The target is a Microbacteriaceae protein of the polyketide cyclase / dehydrase and lipid transport family.

Target sequence (residues unprefixed): MIEIARVTRTSTAPGSRFFERWCDLPSHPEWAPSMEYFVLDGPFALGATGRSRAVGGAETRFTVTRVGPGWSYADTTDLDGASLTVLHEAVDGEHGTTVTLTGLLDGDPAAVPGEALRVAFERDLESLTALLESVSPA

Starting antibody Fv (heavy chain H:, light chain L:, each numbered sequentially): VH: QVKLQQSGAEFVKAGASVKLSCKTSGYTFTSLFIHWVKQSPGQGLEWIGEIYAVLEATNYNQKFKGKATLTVDKSSSTAYMHLNSLTSEDSAVYYCTSFTYNSSSWGQGTTVTVSS VL: DIELTQSPLSLPVSLGDQASISCTSSQSLLDSFGDRLLHWYLQKPGQSPKLLIYTISNRDSGVPDRFSGSGSGTDFTLKISRVEAADLGIYFCSQYFDNQLTFGGGTKLEIK

Structure prediction before any mutation:
């Protein structure tokens, strides 16, 4: 796999709240401007499959490829001649939570423009961060 | 720090069922993965399965599929494990535990003794 | 299935000795994201396991610096530089990989 995009942001919201929203796949359009929908074929689990569509894109198939309790989630989307994995990480620290989205591509390097993905990540993460910081459980 | 408090010892006959509880406090319950672990005398620790509280999403060790059922009650911040069709091989201490990449908390354990 | 093999199964020591415990995973790969949730626990008689080392080499809060963890690939080691009476008990390694939690068979640290 080759890293084609990485975005990092700091938040006052706990990492577990980011993890919760990432795992609640059908809710992604509520905060992710880049996504039109996620639909699971069955219950959420590592290896669960479904369908998703990015805004302006075609419907694709995805698999949940990482569930790291309370801190990390990944899905892998089948593309023609390639696969795109989006790694989500949230690490709590003394000065807040560090939240990172990483795009990892396997196969044809032209399948996903890295700069376009980075811009989408920035918008999605900015939106989720704002959402979670406006709803304070503290 | 999440705190995990388990239900008391169970003394049951073979063929019966038992439901163990794990009450949590000190952290947001919906954010937790609750794991269940078996420790038999003279054996190590065996993972039974996990449940992600907010989604009630379960994942089981294949060995325990059909034996154990994991559930939660979000209103009481409590996880449950139901064990069916008990045999003497099910006599053990059962732990609930919750962990992340940098933390781990364990309940005090519940002893289940199955008599023939 | 992932297996964790601990050695030795029993480790008799004198107080003040250095102790070394090995944990070997049957899987040679890190996850595809470069992380491995390999933890070390101490279980004293009549108690539940307590975390010592998280993610290979990081000491949990309050764990003395005489405890150190290391390793890579399939081979991981817990070292105790100077054993104290409070360190006696059974040590377990665990790994959370591919959403499966696996434990080593345990190592009993005991007085000669």
């Amino acid at each position: 796999m080759i890293e084609i995009a990485r975005v990092t942001r700091t938040s006052t919201a706990p990492g577990s709240r980011f993890f919760e929203r990432w795992c609640d796949l059908p809710s992604h359009p509520e905060w992710a401007p880049s996504m039109e929908y996620f639909v699971l074929d069955g219950p959420f689990a590592l290896g669960a499959t479904g369908r998703s569509r990015a805004v302006g894109g075609a419907e694709t198939r995805f698999t949940v490829t990482r569930v790291g309790p309370g801190w990390s989630y990944a899905d892998t989307t089948d593309l023609d001649g390639a696969s795109l994995t989006v790694l989500h990480e949230a690490v709590d620290g003394e000065h807040g939570t560090t939240v990172t989205l990483t795009g990892l591509l396997d196969g044809d390097p032209a399948a996903v423009p890295g700069e376009a993905l980075r811009v989408a990540f920035e918008r999605d993460l900015e939106s989720l961060t704002a959402l979670l910081e406006s709803v304070s459980p503290a | 720090q999440v705190k995990l408090q388990q239900s008391g010892a169970e003394f049951v006959k073979a063929g019966a069922s038992v439901k163990l509880s794990c009450k949590t406090s000190g952290y947001t319950f919906t954010s937790l993965f609750i794991h269940w672990v078996k420790q038999s005398p003279g054996q190590g620790l065996e993972w039974i399965g996990e449940i992600y509280a907010v989604l009630e999403a379960t994942n089981y060790n294949q060995k325990f599929k059909g034996k154990a059922t994991l559930t939660v009650d979000k209103s009481s911040s409590t996880a449950y494990m139901h064990l069916n069709s008990l045999t003497s091989e099910d006599s053990a201490v059962y732990y609930c535990t919750s962990f992340t990449y940098n933390s781990s908390s364990w309940g005090q354990g519940t002893t289940v003794t199955v008599s023939s | 299935d992932i297996e964790l093999t601990q050695s030795p199964l029993s480790l008799p020591v004198s107080l003040g000795d250095q102790a070394s415990i090995s944990c070997t995973s049957s899987q040679s790969l890190l996850d595809s994201f470069g992380d491995r949730l390999l933890h070390w626990y101490l279980q004293k008689p009549g108690q539940s396991p307590k975390l010592l080392i998280y993610t290979i080499s990081n000491r949990d809060s309050g764990v003395p610096d005489r405890f150190s963890g290391s390793g890579s690939g399939t081979d991981f080691t817990l070292k105790i530089s100077r054993v104290e009476a409070a360190d006696l008990g059974i040590y377990f390694c665990s790994q959370y990989f591919d959403n499966q939690l696996t434990f080593g068979g345990g190592t009993k640290l005991e007085i000669k």

All structures and binding effects here are computed predictions, not measurements.

Q: The starting design is the first reference. In its CDR-L3, L:Y96 rests on target P69, while L:N99 contacts L46 and hydrogen-bonds to the V67 backbone. What does L:Y96E + L:N99L do?

A: The mutant is predicted to bind far worse, with no reliable placement on the target. Glutamate is a poor substitute for a ring against proline, and leucine's side chain cannot hydrogen-bond, so either swap could be responsible.

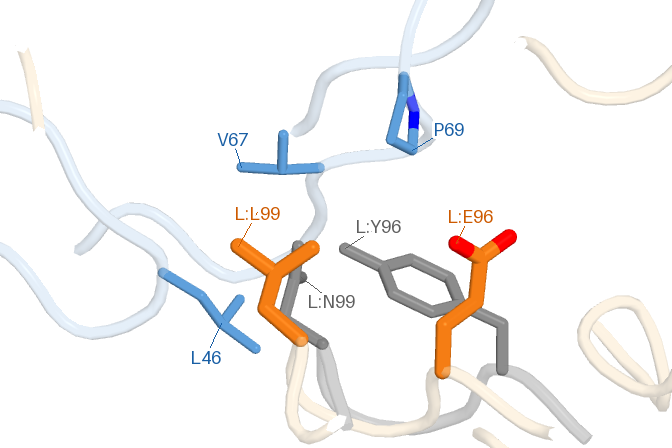
L:Y96E + L:N99L near L46, V67 and P69, with old side chains gray, new ones orange and target residues blue. Each close-up shows one of several predicted models, with close polar atoms joined by dashes; the text counts only contacts that most of the models share.

Q: H:L55 in CDR-H2 lies against C23 and F44, and H:Y101 in CDR-H3 against W71 and V91. How does H:L55R + H:Y101T fare?

A: Predicted binding is far worse, and the model finds no convincing complex. Arginine brings charge to a nonpolar patch, and threonine may be too short to reach W71.

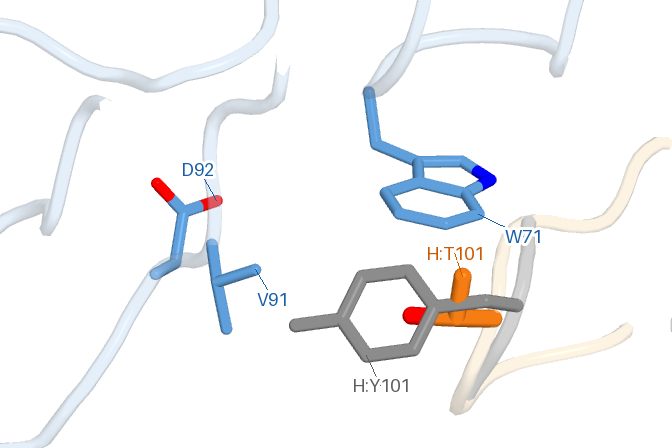
H:Y101T overlaid on the reference pose, near W71, V91 and D92.

Q: H:Y52 contacts helix residues F19 and C23, while L:S32 in CDR-L1 has no consistent partner. What follows from H:Y52H + L:S32F?

A: This mutant is predicted to bind far worse, without a dependable pose. Histidine may be too polar for F19, or phenylalanine may crowd CDR-L1.

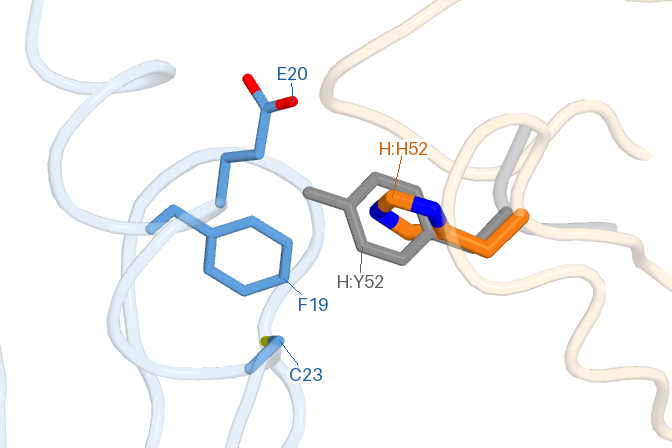
H:Y52H overlaid on the reference pose, near F19, E20 and C23.

Q: H:S31 in CDR-H1 grazes S16 and E20, and L:D35 grazes R66 and W71. What about H:S31N + L:D35R?

A: The pair is predicted to bind far worse, and its docking is uncertain. Placing arginine near R66 plausibly causes repulsion, though the larger asparagine could also interfere.

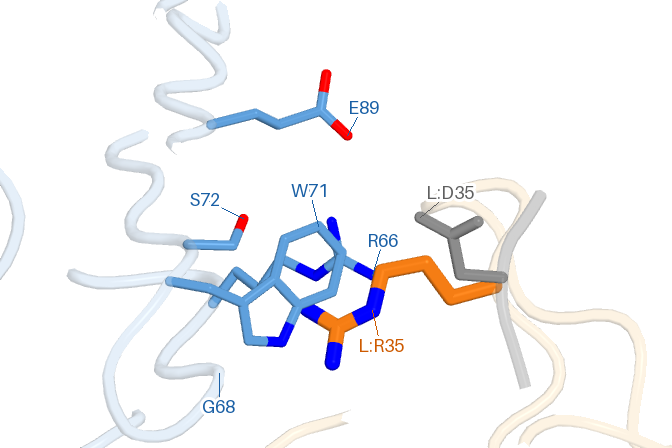
L:D35R overlaid on the reference pose, near R66, W71 and E89.

Q: H:A53 makes no steady target contact, and L:D98 only brushes L46. How does H:A53P + L:D98E compare?

A: It is predicted to bind better and becomes the reference. The longer L:E98 now packs against L46, while H:S31 settles onto S16 and L:D35 onto W71. H:P53 remains without a partner but may stiffen CDR-H2, so either swap could contribute.

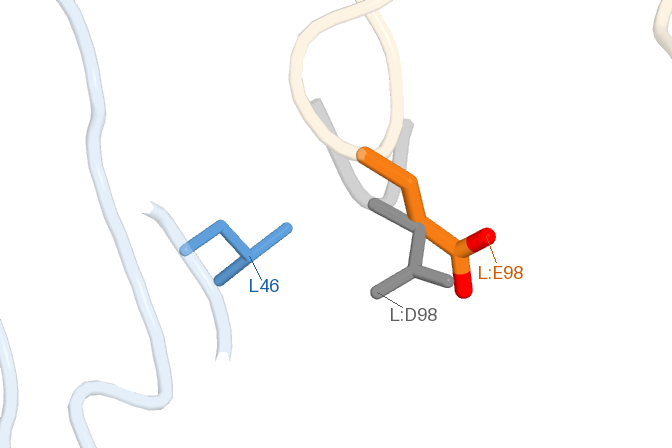
L:D98E beside target L46.

Q: H:Y101 sits against W71 and V91. What happens with H:Y101K alone?

A: The mutant is predicted to bind far better and takes over as the reference. Lysine keeps W71 but gives up V91. H:T100 and L:L37 gain contact with W71, and H:N102 hydrogen-bonds to the D92 backbone, while H:L55 leaves C23 and D24, and L:D35 leaves W71. A long, flexible side chain probably covers the tryptophan while letting its neighbors move closer.

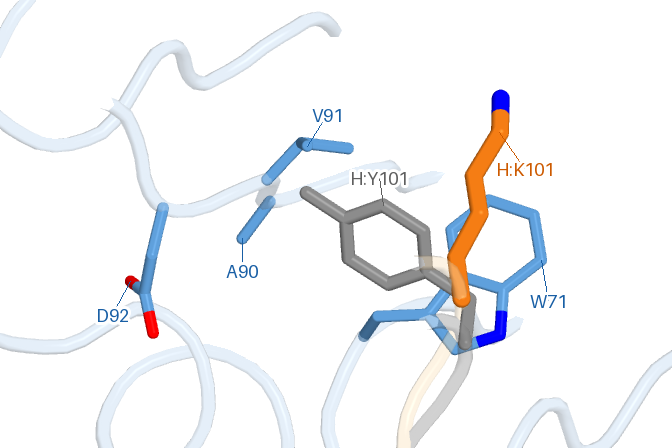
H:Y101K near W71, V91 and D92.

Q: H:S31 and H:L32 both contact S16, and H:S31 also hydrogen-bonds to E20. What is the effect of H:S31F + H:L32K?

A: Binding is predicted to be far worse, with no trustworthy pose. Phenylalanine removes the hydroxyl and adds bulk against the helix, while lysine puts charge in place of a nonpolar contact; both may hurt.

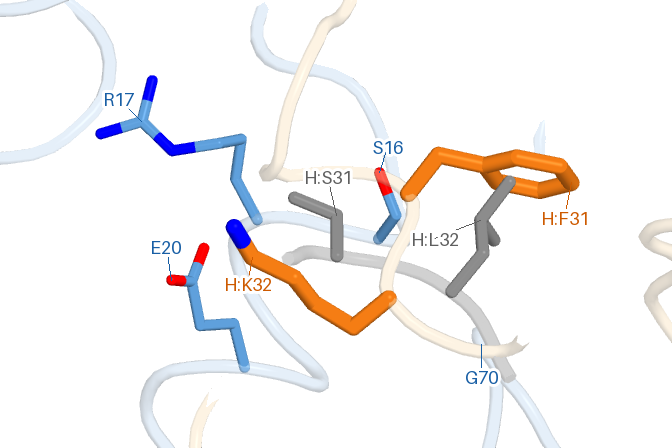
H:S31F + H:L32K near S16, R17 and E20.

Q: H:T30 hydrogen-bonds to E20, and L:F33 nestles among R66, A74, T85, L87 and L104. How does H:T30S + L:F33Y do?

A: It is predicted to bind worse. L:Y33 keeps those neighbors and adds a hydrogen bond to T65, but H:S30 hardly reaches E20. The bonds from H:Y27 to S16 and from L:N99 to the V67 backbone also disappear, and these losses seem to outweigh the gain.

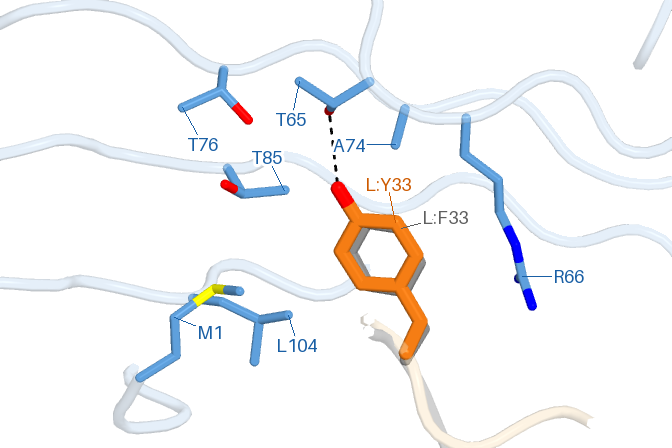
L:F33Y among T65, R66, A74, T85 and L104.

Q: H:T58 has no regular target partner, and L:S32 now skims M1. What does H:T58I + L:S32Q bring?

A: Predicted to bind better, this mutant is the next reference. L:Q32 hydrogen-bonds to the T65 backbone, H:L55 regains C23, and H:I58 stays out of steady contact. Glutamine's longer polar reach is a plausible explanation, although the swaps are not tested separately.

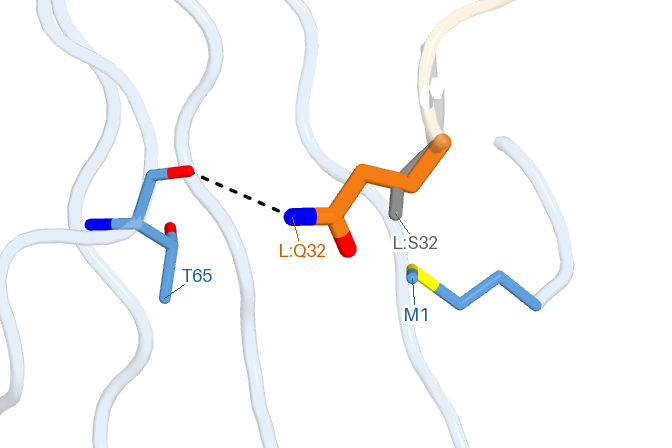
L:S32Q near M1 and T65.

Q: H:T100 packs against G70 and W71, while L:E98 at this point only grazes L46. What comes of H:T100M + L:E98F?

A: The model predicts worse binding. L:F98 packs against L46 and L:D35 against R66, but H:M100 loses W71 and L:N99 loses its bond to V67. The extra bulk may unsettle both CDR3 loops.

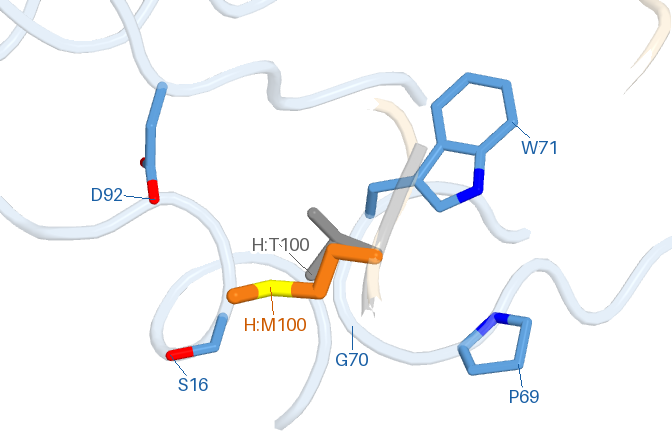
H:T100M near P69, G70 and W71.

Q: H:H35 lightly touches P69, and L:L37 leans on W71. How does H:H35L + L:L37T perform?

A: It is predicted to bind far worse. Neither new residue holds a target contact, and H:F33 loses F19 and V67. H:S31 moves its hydrogen bond from E20 to S16 and packs against R17 and E20. The heavy chain appears to shift, sacrificing nonpolar packing.

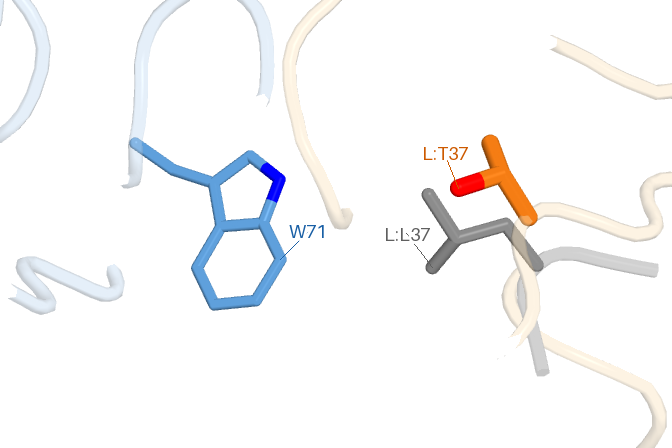
L:L37T beside target W71.

Q: H:V54 presses against E20, while L:I56 in CDR-L2 has no steady partner. What is the result of H:V54G + L:I56V?

A: This mutant is predicted to bind better and replaces the reference. Neither new residue holds a target contact, but H:T28 gains R17, and H:S31 packs against E20 while switching its hydrogen bond to S16. H:Y27 loses P14 and H:Y52 loses C23. Removing valine from beside a carboxylate may let the loops resettle, though the contacts give no clear explanation.

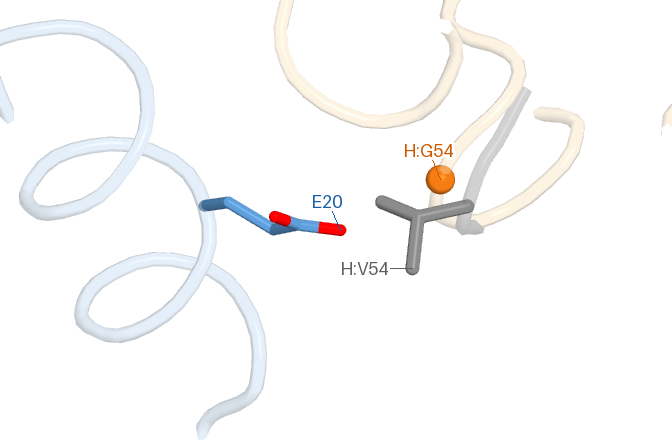
H:V54G beside target E20.

Q: H:L32 rests on S16, and L:D35 forms a salt bridge with R66 while lying near the like-charged E89. What does H:L32Y + L:D35H do?

A: Far worse binding is predicted, with no well-defined complex. Any relief near E89 would come at the cost of the salt bridge, and tyrosine may be too large beside S16.

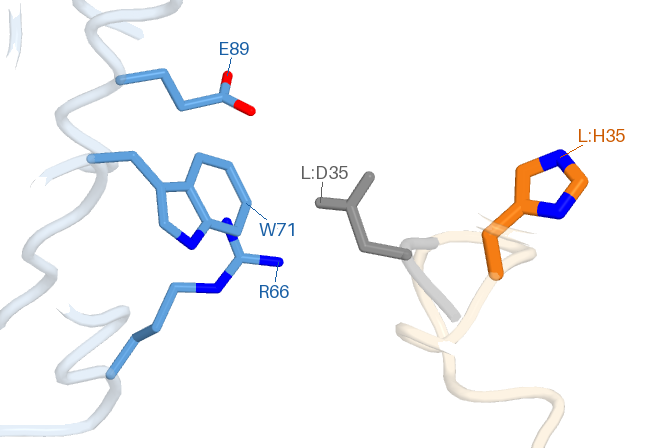
L:D35H overlaid on the reference pose, near R66, W71 and E89.

Q: L:D31 also forms a salt bridge with R66, and H:L32 still contacts S16. How does H:L32T + L:D31L compare?

A: The mutant is predicted to bind far worse and cannot be placed with confidence. Leucine cannot pair with arginine's charge, and threonine may underfill the space at H:32.

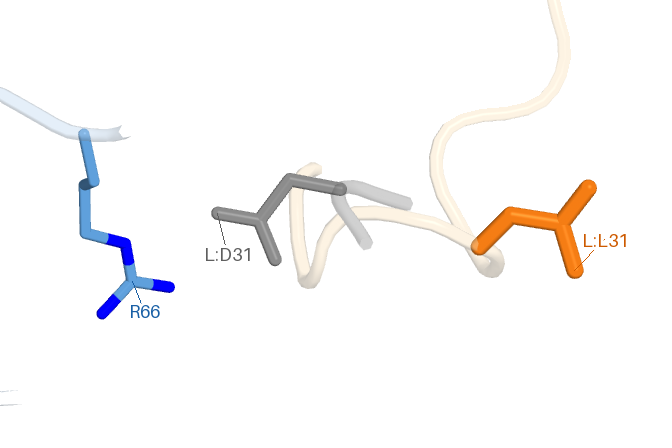
L:D31L overlaid on the reference pose, beside R66.

Q: H:L55 spans C23 and F44, and L:L37 contacts W71. What happens with H:L55I + L:L37K?

A: Predicted binding is far worse. H:I55 keeps only F44, L:K37 loses W71 and sits near R66, and L:N99 loses both L46 and its backbone bond. Repulsion between lysine and arginine is a likely factor, perhaps compounded by isoleucine's different branching.

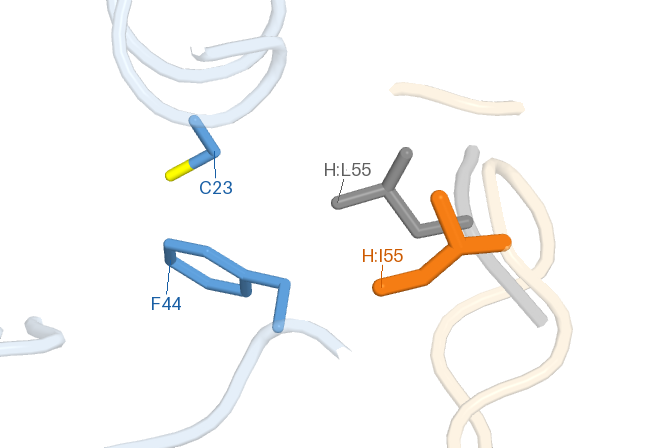
H:L55I near C23 and F44.

Q: H:Y52 lies against F19, and L:Y96 against P69. What about H:Y52L + L:Y96R?

A: It is predicted to bind worse. Both new residues keep the same partners, so the contacts alone do not explain the drop. Flat aromatic rings may simply fit these surfaces more closely.

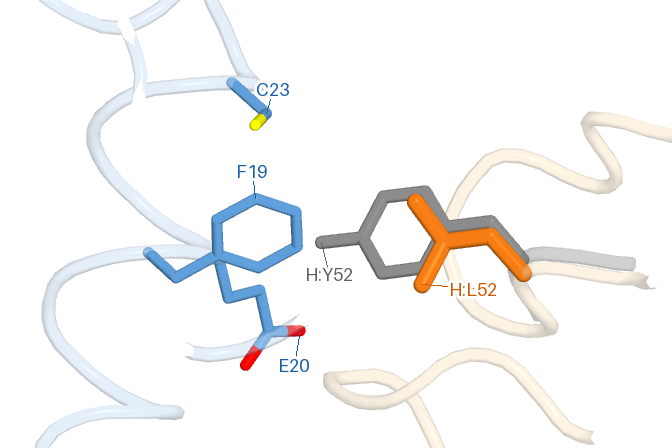
H:Y52L near F19, E20 and C23.

Q: L:F33 sits among R66, A74, T85, L87 and L104, and L:Y96 covers P69. How does L:F33W + L:Y96I fare?

A: The pair is predicted to bind far worse. L:W33 gains T65 but loses L104, and L:I96 no longer holds P69. H:T28 also loses R17, and L:N99 loses L46. Tryptophan may be too large to seat deeply, and isoleucine too short to reach the proline.

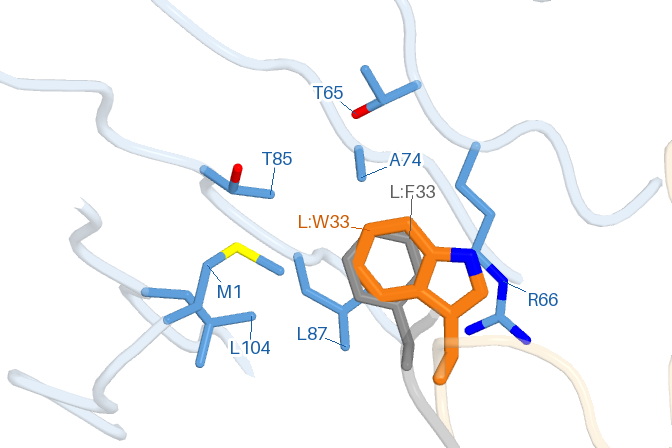
L:F33W among T65, R66, A74, T85, L87 and L104.

The best design carries H:A53P + H:V54G + H:T58I + H:Y101K + L:S32Q + L:I56V + L:D98E. It is predicted to bind far better than the start, with a confidently modelled interface.

Final sequence: VH: QVKLQQSGAEFVKAGASVKLSCKTSGYTFTSLFIHWVKQSPGQGLEWIGEIYPGLEAINYNQKFKGKATLTVDKSSSTAYMHLNSLTSEDSAVYYCTSFTKNSSSWGQGTTVTVSS VL: DIELTQSPLSLPVSLGDQASISCTSSQSLLDQFGDRLLHWYLQKPGQSPKLLIYTVSNRDSGVPDRFSGSGSGTDFTLKISRVEAADLGIYFCSQYFENQLTFGGGTKLEIK

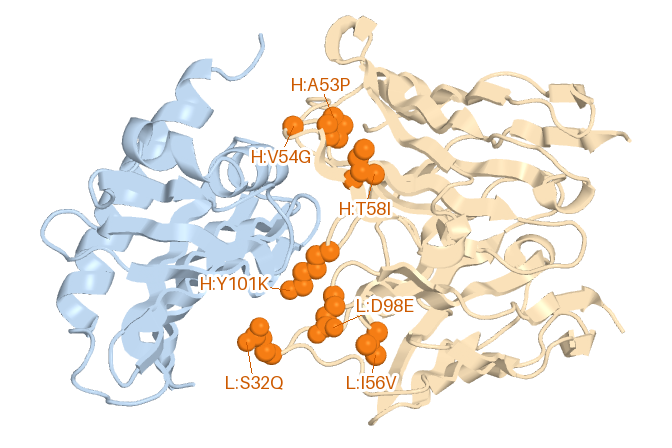
The final complex, with the target pale blue, the binder pale orange and side chains that differ from the start as orange spheres.

The predictions favor nonpolar packing framed by well-placed polar contacts. Around target W71, they favor a long, flexible lysine at H:101, the only swap tested alone, supported by H:T100, L:L37 and the bond from H:N102 to the D92 backbone. They favor aromatic rings at H:33, H:52 and L:96 over F19, V67 and P69, leucine at H:55 against C23 and F44, and phenylalanine at L:33 in the patch that includes L87 and L104.

Target R66 appears to want acidic partners at L:31 and L:35. The helix face bearing S16 and E20 suits small hydroxyl side chains at H:30 and H:31, with leucine at H:32. Near L46, the favored pair is L:E98 and L:N99, the latter also bonding to the V67 backbone.

The predictions argue against positive charge near R66, added bulk at H:31 or L:33, and losing contact with W71 or P69. Because these lessons come from paired swaps, each individual preference remains an inference.